# A nanobody against D-xylose 1-dehydrogenase

The nanobody covers a patch of helices and loops on D-xylose 1-dehydrogenase from Pseudomonadota, where a hydrophobic stretch lies beside several charged side chains. All structures and binding outcomes here are computed predictions, not measurements.

Target sequence: MPQAAYATYPSLNGRTVFITGGASGIGATFVDTFHAQGCKVAFVDLDEAAGQALAAKLGAATAWFRRCDVTDADALQAAIKDAAAALGPITVLINNVANDTRQVAAEVTPEAWRKGLAVNLDPTFIASTTVYPIMKAAGGGAIVNLSSINSILTPGELPTYSAAKGAIDSLSKSLARAWGVDHIRVNALSPGWVITPRQLELWLTPEAEADWEKLTALKDRIMPDDIARAALFLAADDSRMMTGQNMIVDAGRT

Starting nanobody: QVQLVESGGGLVQAGGSLRLSCAASGRGLEVYGAGWFRQAPGKEREFVAVVMMGTGETDYAHSVKGRFTISRDNAKNTVYLQMNSLKPEDTAVYYCAVLARLEGERRLPYWGQGTQVTVSS

Numbering runs sequentially along each chain, not by an antibody scheme. Every substitution is in the binder, and each mutant is compared with the template, the best design so far.

## G33->A/V50->A/R101->F/R107->G

G33 in CDR1 grazes target L200, and V50 in CDR2 packs against target P197 and L200. In CDR3, R101 brushes target M1, while R107 meets M223 and holds D220 by a salt bridge and a backbone hydrogen bond. Is this mutant a stronger binder than the template?

No, it is predicted to be weaker, and no reliable pose emerges. Trimming V50 and removing the R107 side chain may cost packing in two places.

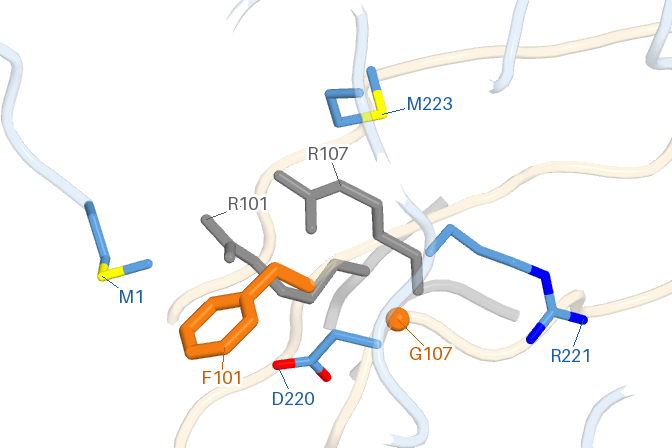
R107->G and R101->F with target M1, D220, R221 and M223; old side chains are gray, new ones orange and target residues blue. These views use one predicted model apiece and draw its polar contacts as dashes; the description keeps to bonds found in a majority of the models.

## R106->W/R107->I/P109->A

In CDR3, R106 forms salt bridges with target E209 and E213, lies against K219 and D220, and hydrogen-bonds to the K219 backbone. R107 pairs with target D220, and P109 rests on L204 and E209. What does this mutant do to binding?

It greatly impairs predicted binding, leaving the pose uncertain. Losing both arginines plausibly leaves the target's acidic cluster without partners.

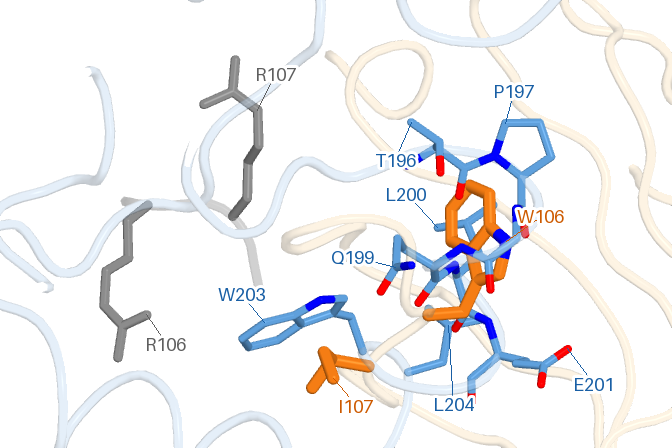
R106->W and R107->I, laid onto the template's pose, with target residues including P197, L200, E201 and L204.

## G35->S/R107->G

G35 in CDR1 has no steady target contact, whereas R107 engages target D220 and M223. Could you say whether this pair improves affinity?

No, predicted affinity drops sharply, with no dependable pose. Glycine at 107 gives up side-chain contacts and may loosen the loop, though serine at 35 could also contribute.

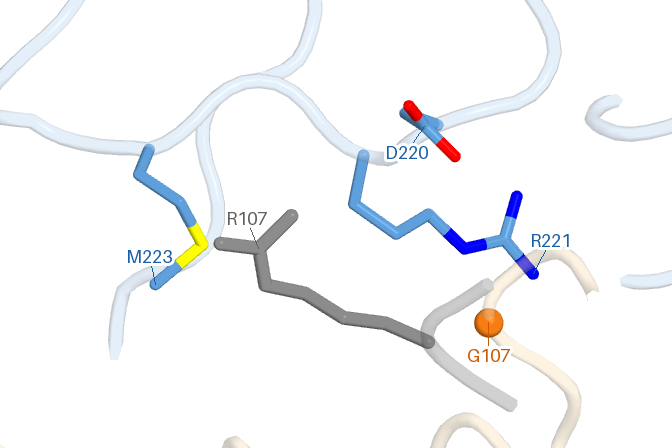
R107->G with target D220, R221 and M223.

## E30->A/D59->W/A97->L

E30 in CDR1 makes no lasting contact. D59 in CDR2 sits near the like charge of target E201, and A97 at the base of CDR3 touches target L204. Is this combination worth making?

Probably not: binding is predicted to fall steeply, and the binder cannot be placed with confidence. Tryptophan removes the repulsion, but its bulk, or that of leucine at 97, may crowd the interface.

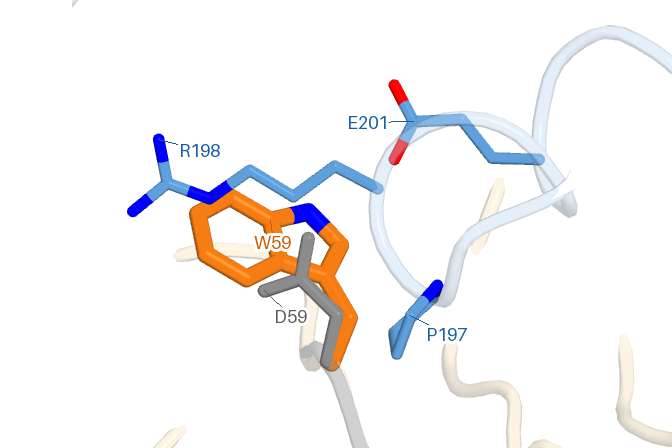
D59->W, laid onto the template's pose, with target P197, R198 and E201.

## E30->R/V31->I

Neither of these CDR1 residues touches the target consistently. Does the mutant bind less or more avidly than the template?

Less avidly, by prediction. The new side chains also make no steady contact. Binder M52 gains target P224, but E57 loses target S24 and R106 loses its hydrogen bond to the K219 backbone, so any effect is probably indirect.

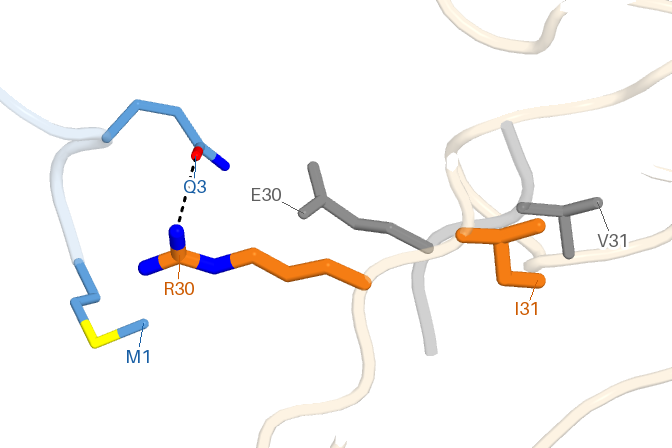
E30->R and V31->I with target M1 and Q3.

## R101->H/R106->H

R101 only skims target M1, while R106 bridges target E209 and E213. Might this change make a weaker binder?

Yes, a much weaker one is predicted, without a trustworthy pose. Histidine is shorter than arginine and mostly neutral, so it probably cannot maintain those salt bridges, and nothing else here replaces them.

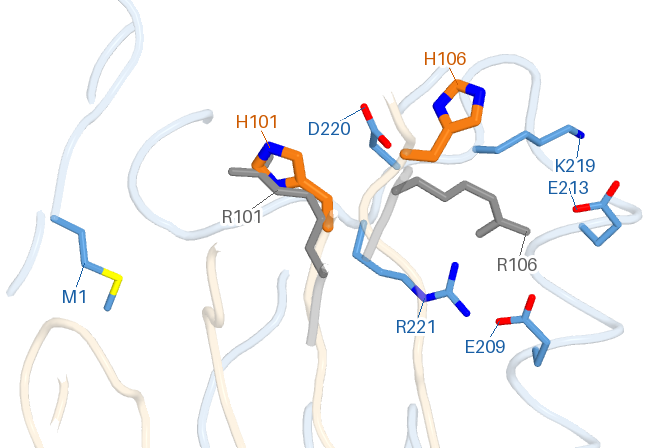
R106->H and R101->H with target M1, E209, E213, K219, D220 and R221.

## D59->L/E105->G/R106->W/L108->R

D59 faces the negative charge of target E201. In CDR3, E105 has no steady contact, R106 pairs with target E209 and E213, and L108 leans on E209. Is this mutant stronger than the template?

Yes, it is predicted to be stronger, and it becomes the template. L59 packs on target P197 and E201, while G105 stays out of contact. W106 lies against target K219 and D220, and R108 forms a salt bridge with E209. Framework W111 also reaches E209, although E57 loses target S24.

The likely benefits are relief of repulsion at 59 and a positive charge at 108 that replaces the one removed at 106. No single substitution can take the credit.

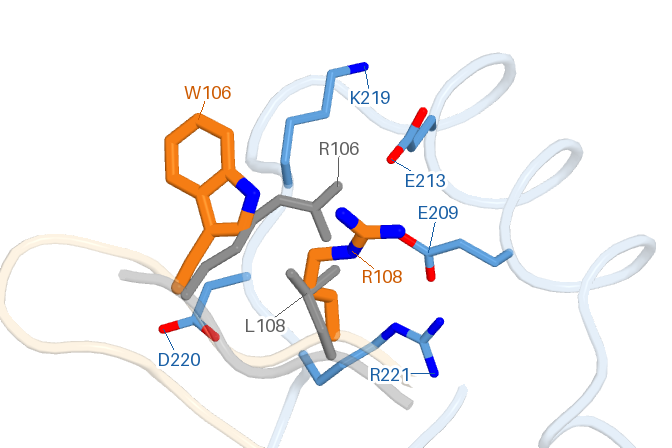
R106->W and L108->R with target E209, E213, K219, D220 and R221.

## G33->A/L59->I

G33 lightly touches target L200, and L59 spans target P197 and E201. How does this pair affect binding?

It impairs predicted binding. A33 still only grazes L200, while I59 keeps P197 but loses E201. Binder M52 loses target T196 and L200, and binder L99 loses L200. Isoleucine branches nearer the backbone and may fit less well than leucine, but its effect is not isolated.

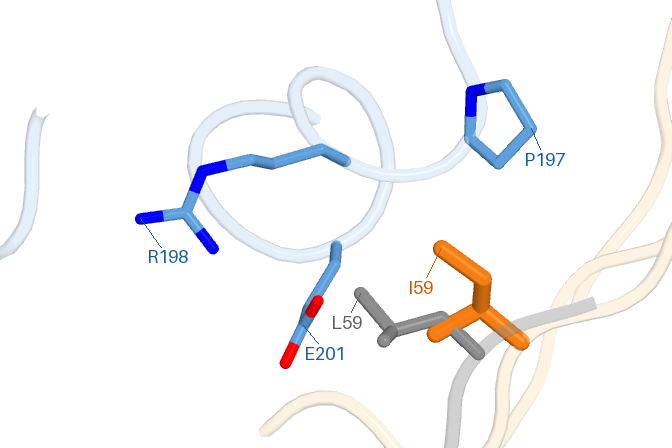
L59->I with target P197, R198 and E201.

## Y32->W/A34->R

In CDR1, Y32 rests on target M223 and A34 just reaches target L200. Would these substitutions improve affinity?

No, predicted affinity falls a long way, and no convincing pose remains. Both side chains grow, and a charged arginine probably fits badly beside hydrophobic L200 or disrupts the nanobody's own packing.

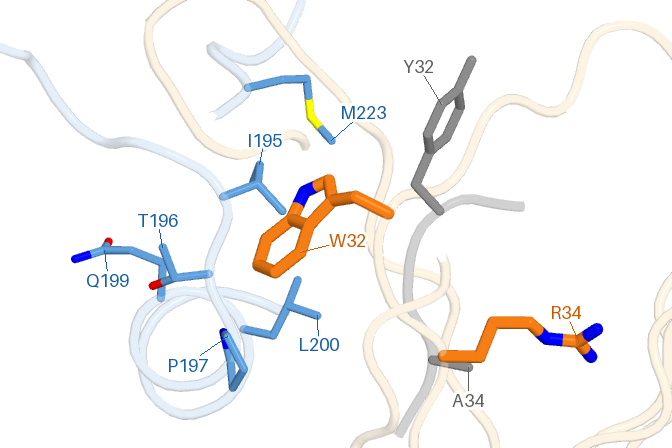
Y32->W and A34->R, laid onto the template's pose, with target residues including I195, L200 and M223.

## V50->Y/P109->Y

V50 sits against target P197 and L200, and P109 against target E209. Are two tyrosines worth trying here?

Probably not, as a large loss of binding is predicted and the pose is unresolved. Either ring may be too big for a space that a compact residue already fills.

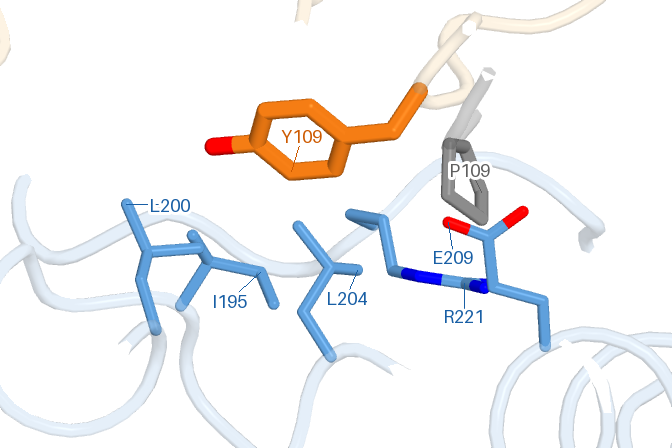
P109->Y with target I195, L200, L204, E209 and R221.

## G33->A/R107->I/P109->A

G33 grazes target L200. R107 packs along target D220, R221 and M223, with a salt bridge and a backbone hydrogen bond to D220. P109 touches target E209. Does the mutant bind less or more avidly?

More avidly, in the prediction, so it is the new template. A33 remains marginal to L200, and I107 keeps the packing and backbone bond while binder R101 picks up a salt bridge with D220. A109 has the backbone NH that proline lacks, and its backbone now hydrogen-bonds to E209. Binder E57 regains target S24, though M52 loses T196 and L200, and A97 loses L204.

W106, I107 and A109 fared badly together on the starting design. Context evidently matters, perhaps because R108 now supplies positive charge to the acidic cluster.

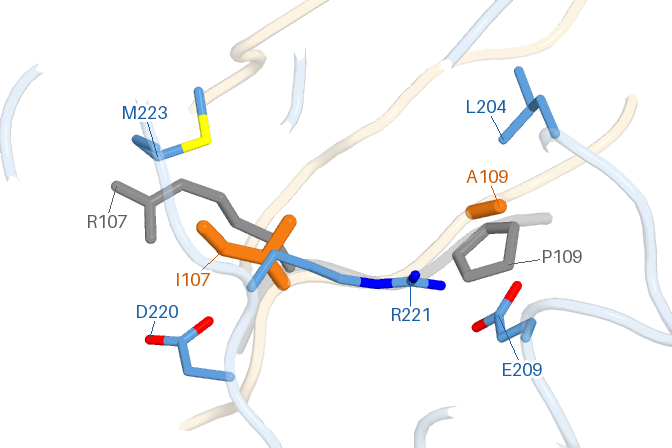
R107->I and P109->A with target L204, E209, D220, R221 and M223.

## M52->W/E57->S/I107->G/A109->I

In CDR2, M52 covers target I195 and P197, while E57 touches target S24 and P197 and hydrogen-bonds to the G25 backbone. I107 lines target D220, R221 and M223, and the A109 backbone bonds to E209. Does this mutant weaken the binder?

Yes, predicted binding is far weaker, with no settled pose. Positions 52 and 109 may be overfilled while 57 and 107 lose reach. Every mutant with glycine at 107 loses its pose, although each has other substitutions too.

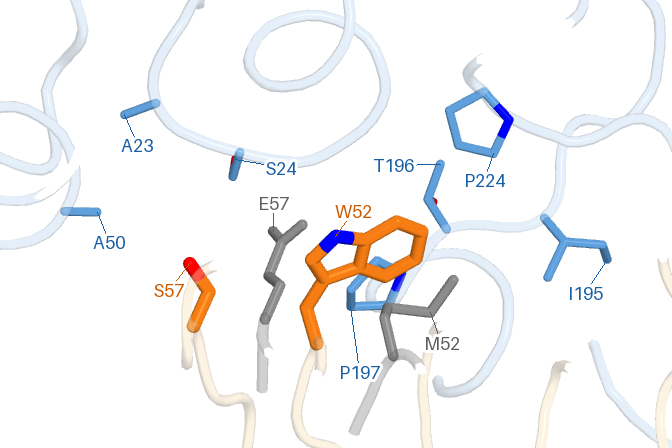
M52->W and E57->S with target residues including S24, I195, T196 and P197.

## A33->G/W106->R/A109->P

These substitutions restore starting residues. A33 brushes target L200, W106 lies on target K219 and D220, and A109 hydrogen-bonds to target E209. Is the mutant stronger than the template?

No, it is predicted to be weaker. G33 still grazes L200, and binder M52, A97 and L99 recover some packing. R106 pairs with target E213 and bonds to the K219 backbone, but sits near positively charged R221, while R108 loses its E213 salt bridge. P109 touches E209 without the hydrogen bond. That loss, or competition between the two arginines, could explain the decline.

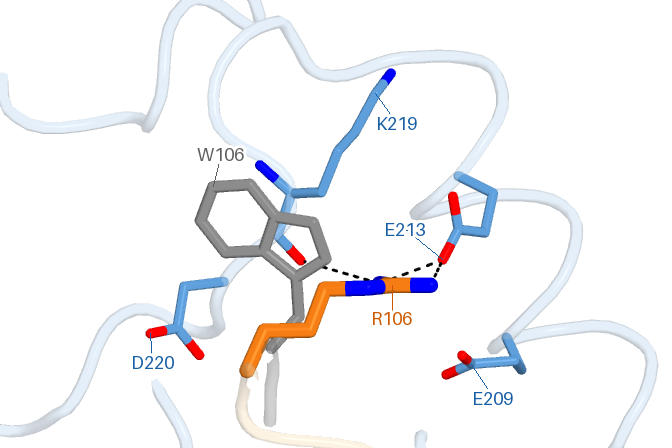
W106->R with target E209, E213, K219 and D220.

## V50->I/E57->M/L59->R/I107->R

V50 contacts target P197 and L200, E57 holds the target's S24 and G25, L59 covers P197 and E201, and I107 runs along D220, R221 and M223. What happens to binding?

It is predicted to suffer. I50 keeps the same partners, R59 touches target R198 and forms a salt bridge with E201, R107 forms one with D220, and A109 gains L204. M57, however, retains only P197. Losing the G25 hydrogen bond may outweigh the added salt bridges, which often contribute little when exposed to water.

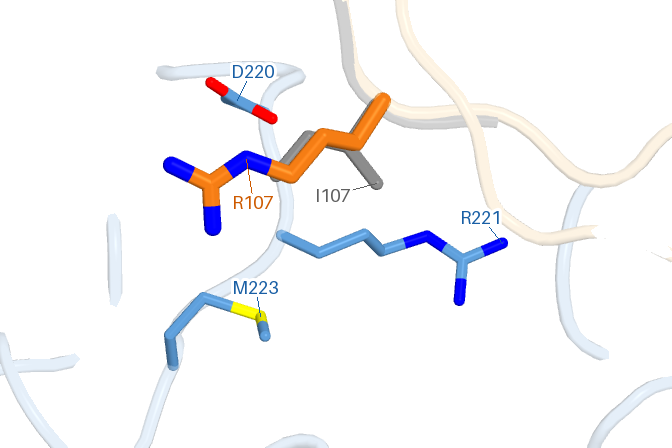
I107->R with target D220, R221 and M223.

## E30->R/M53->W

Neither E30 in CDR1 nor M53 in CDR2 has a steady target contact. Does this pair improve affinity?

Yes, predicted affinity improves, and the mutant becomes the template. R30 and W53 make no steady contact either, so the contacts do not explain the gain. R30 also appears in a weaker mutant, alongside I31, and cannot be credited alone.

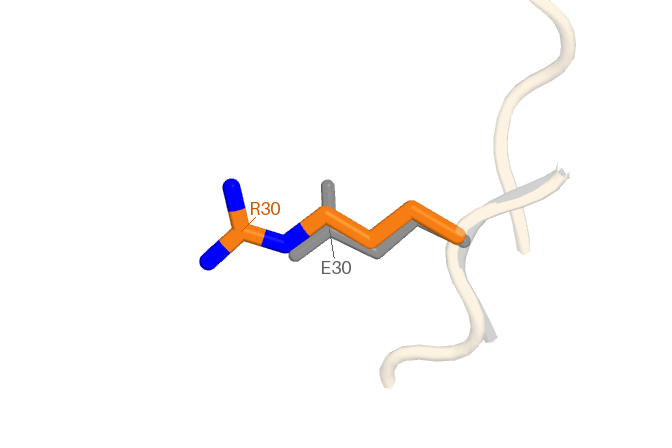
E30->R, with no target residue close enough to be drawn.

## What the predictions favor on this target

The best design carries E30->R/G33->A/M53->W/D59->L/E105->G/R106->W/R107->I/L108->R/P109->A. Its predicted binding is far better than the starting nanobody's, and its modelled interface is moderately confident.

Best design: QVQLVESGGGLVQAGGSLRLSCAASGRGLRVYAAGWFRQAPGKEREFVAVVMWGTGETLYAHSVKGRFTISRDNAKNTVYLQMNSLKPEDTAVYYCAVLARLEGGWIRAYWGQGTQVTVSS

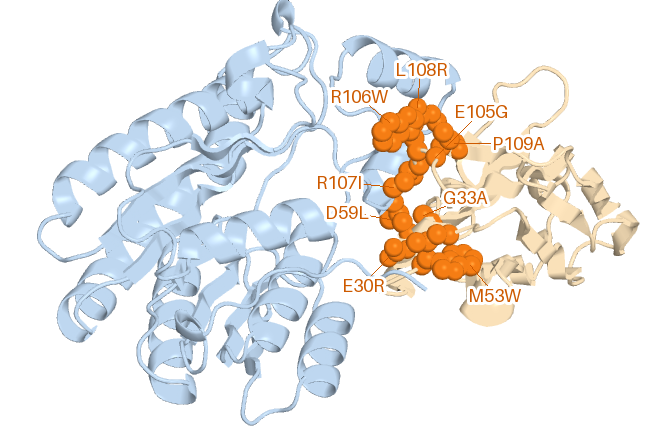
The whole final complex, with the target pale blue, the binder pale orange and side chains that differ from the start as orange spheres.

On the target's stretch from I195 to L204, the predictions favor moderately sized hydrophobic side chains at binder V50, M52, L59 and L99, flanked by framework aromatics F37, F47 and W111. Binder E57 supplies a hydrogen bond to the target's G25 backbone, and Y32 covers M223.

Along the charged edge, they favor arginine at binder 108 for target E213 and at 101 for D220. With R108 present, W106 and I107 provide nonpolar packing along the target's loop from K219 to M223, and a small A109 lets the backbone bond to E209.

Since substitutions come in groups, the cautions are tentative. The predictions discourage glycine at binder 107, bulky residues at 34, 50, 52 or 109, replacing E57, keeping a negative charge beside target E201, and removing R106 without another positive charge nearby.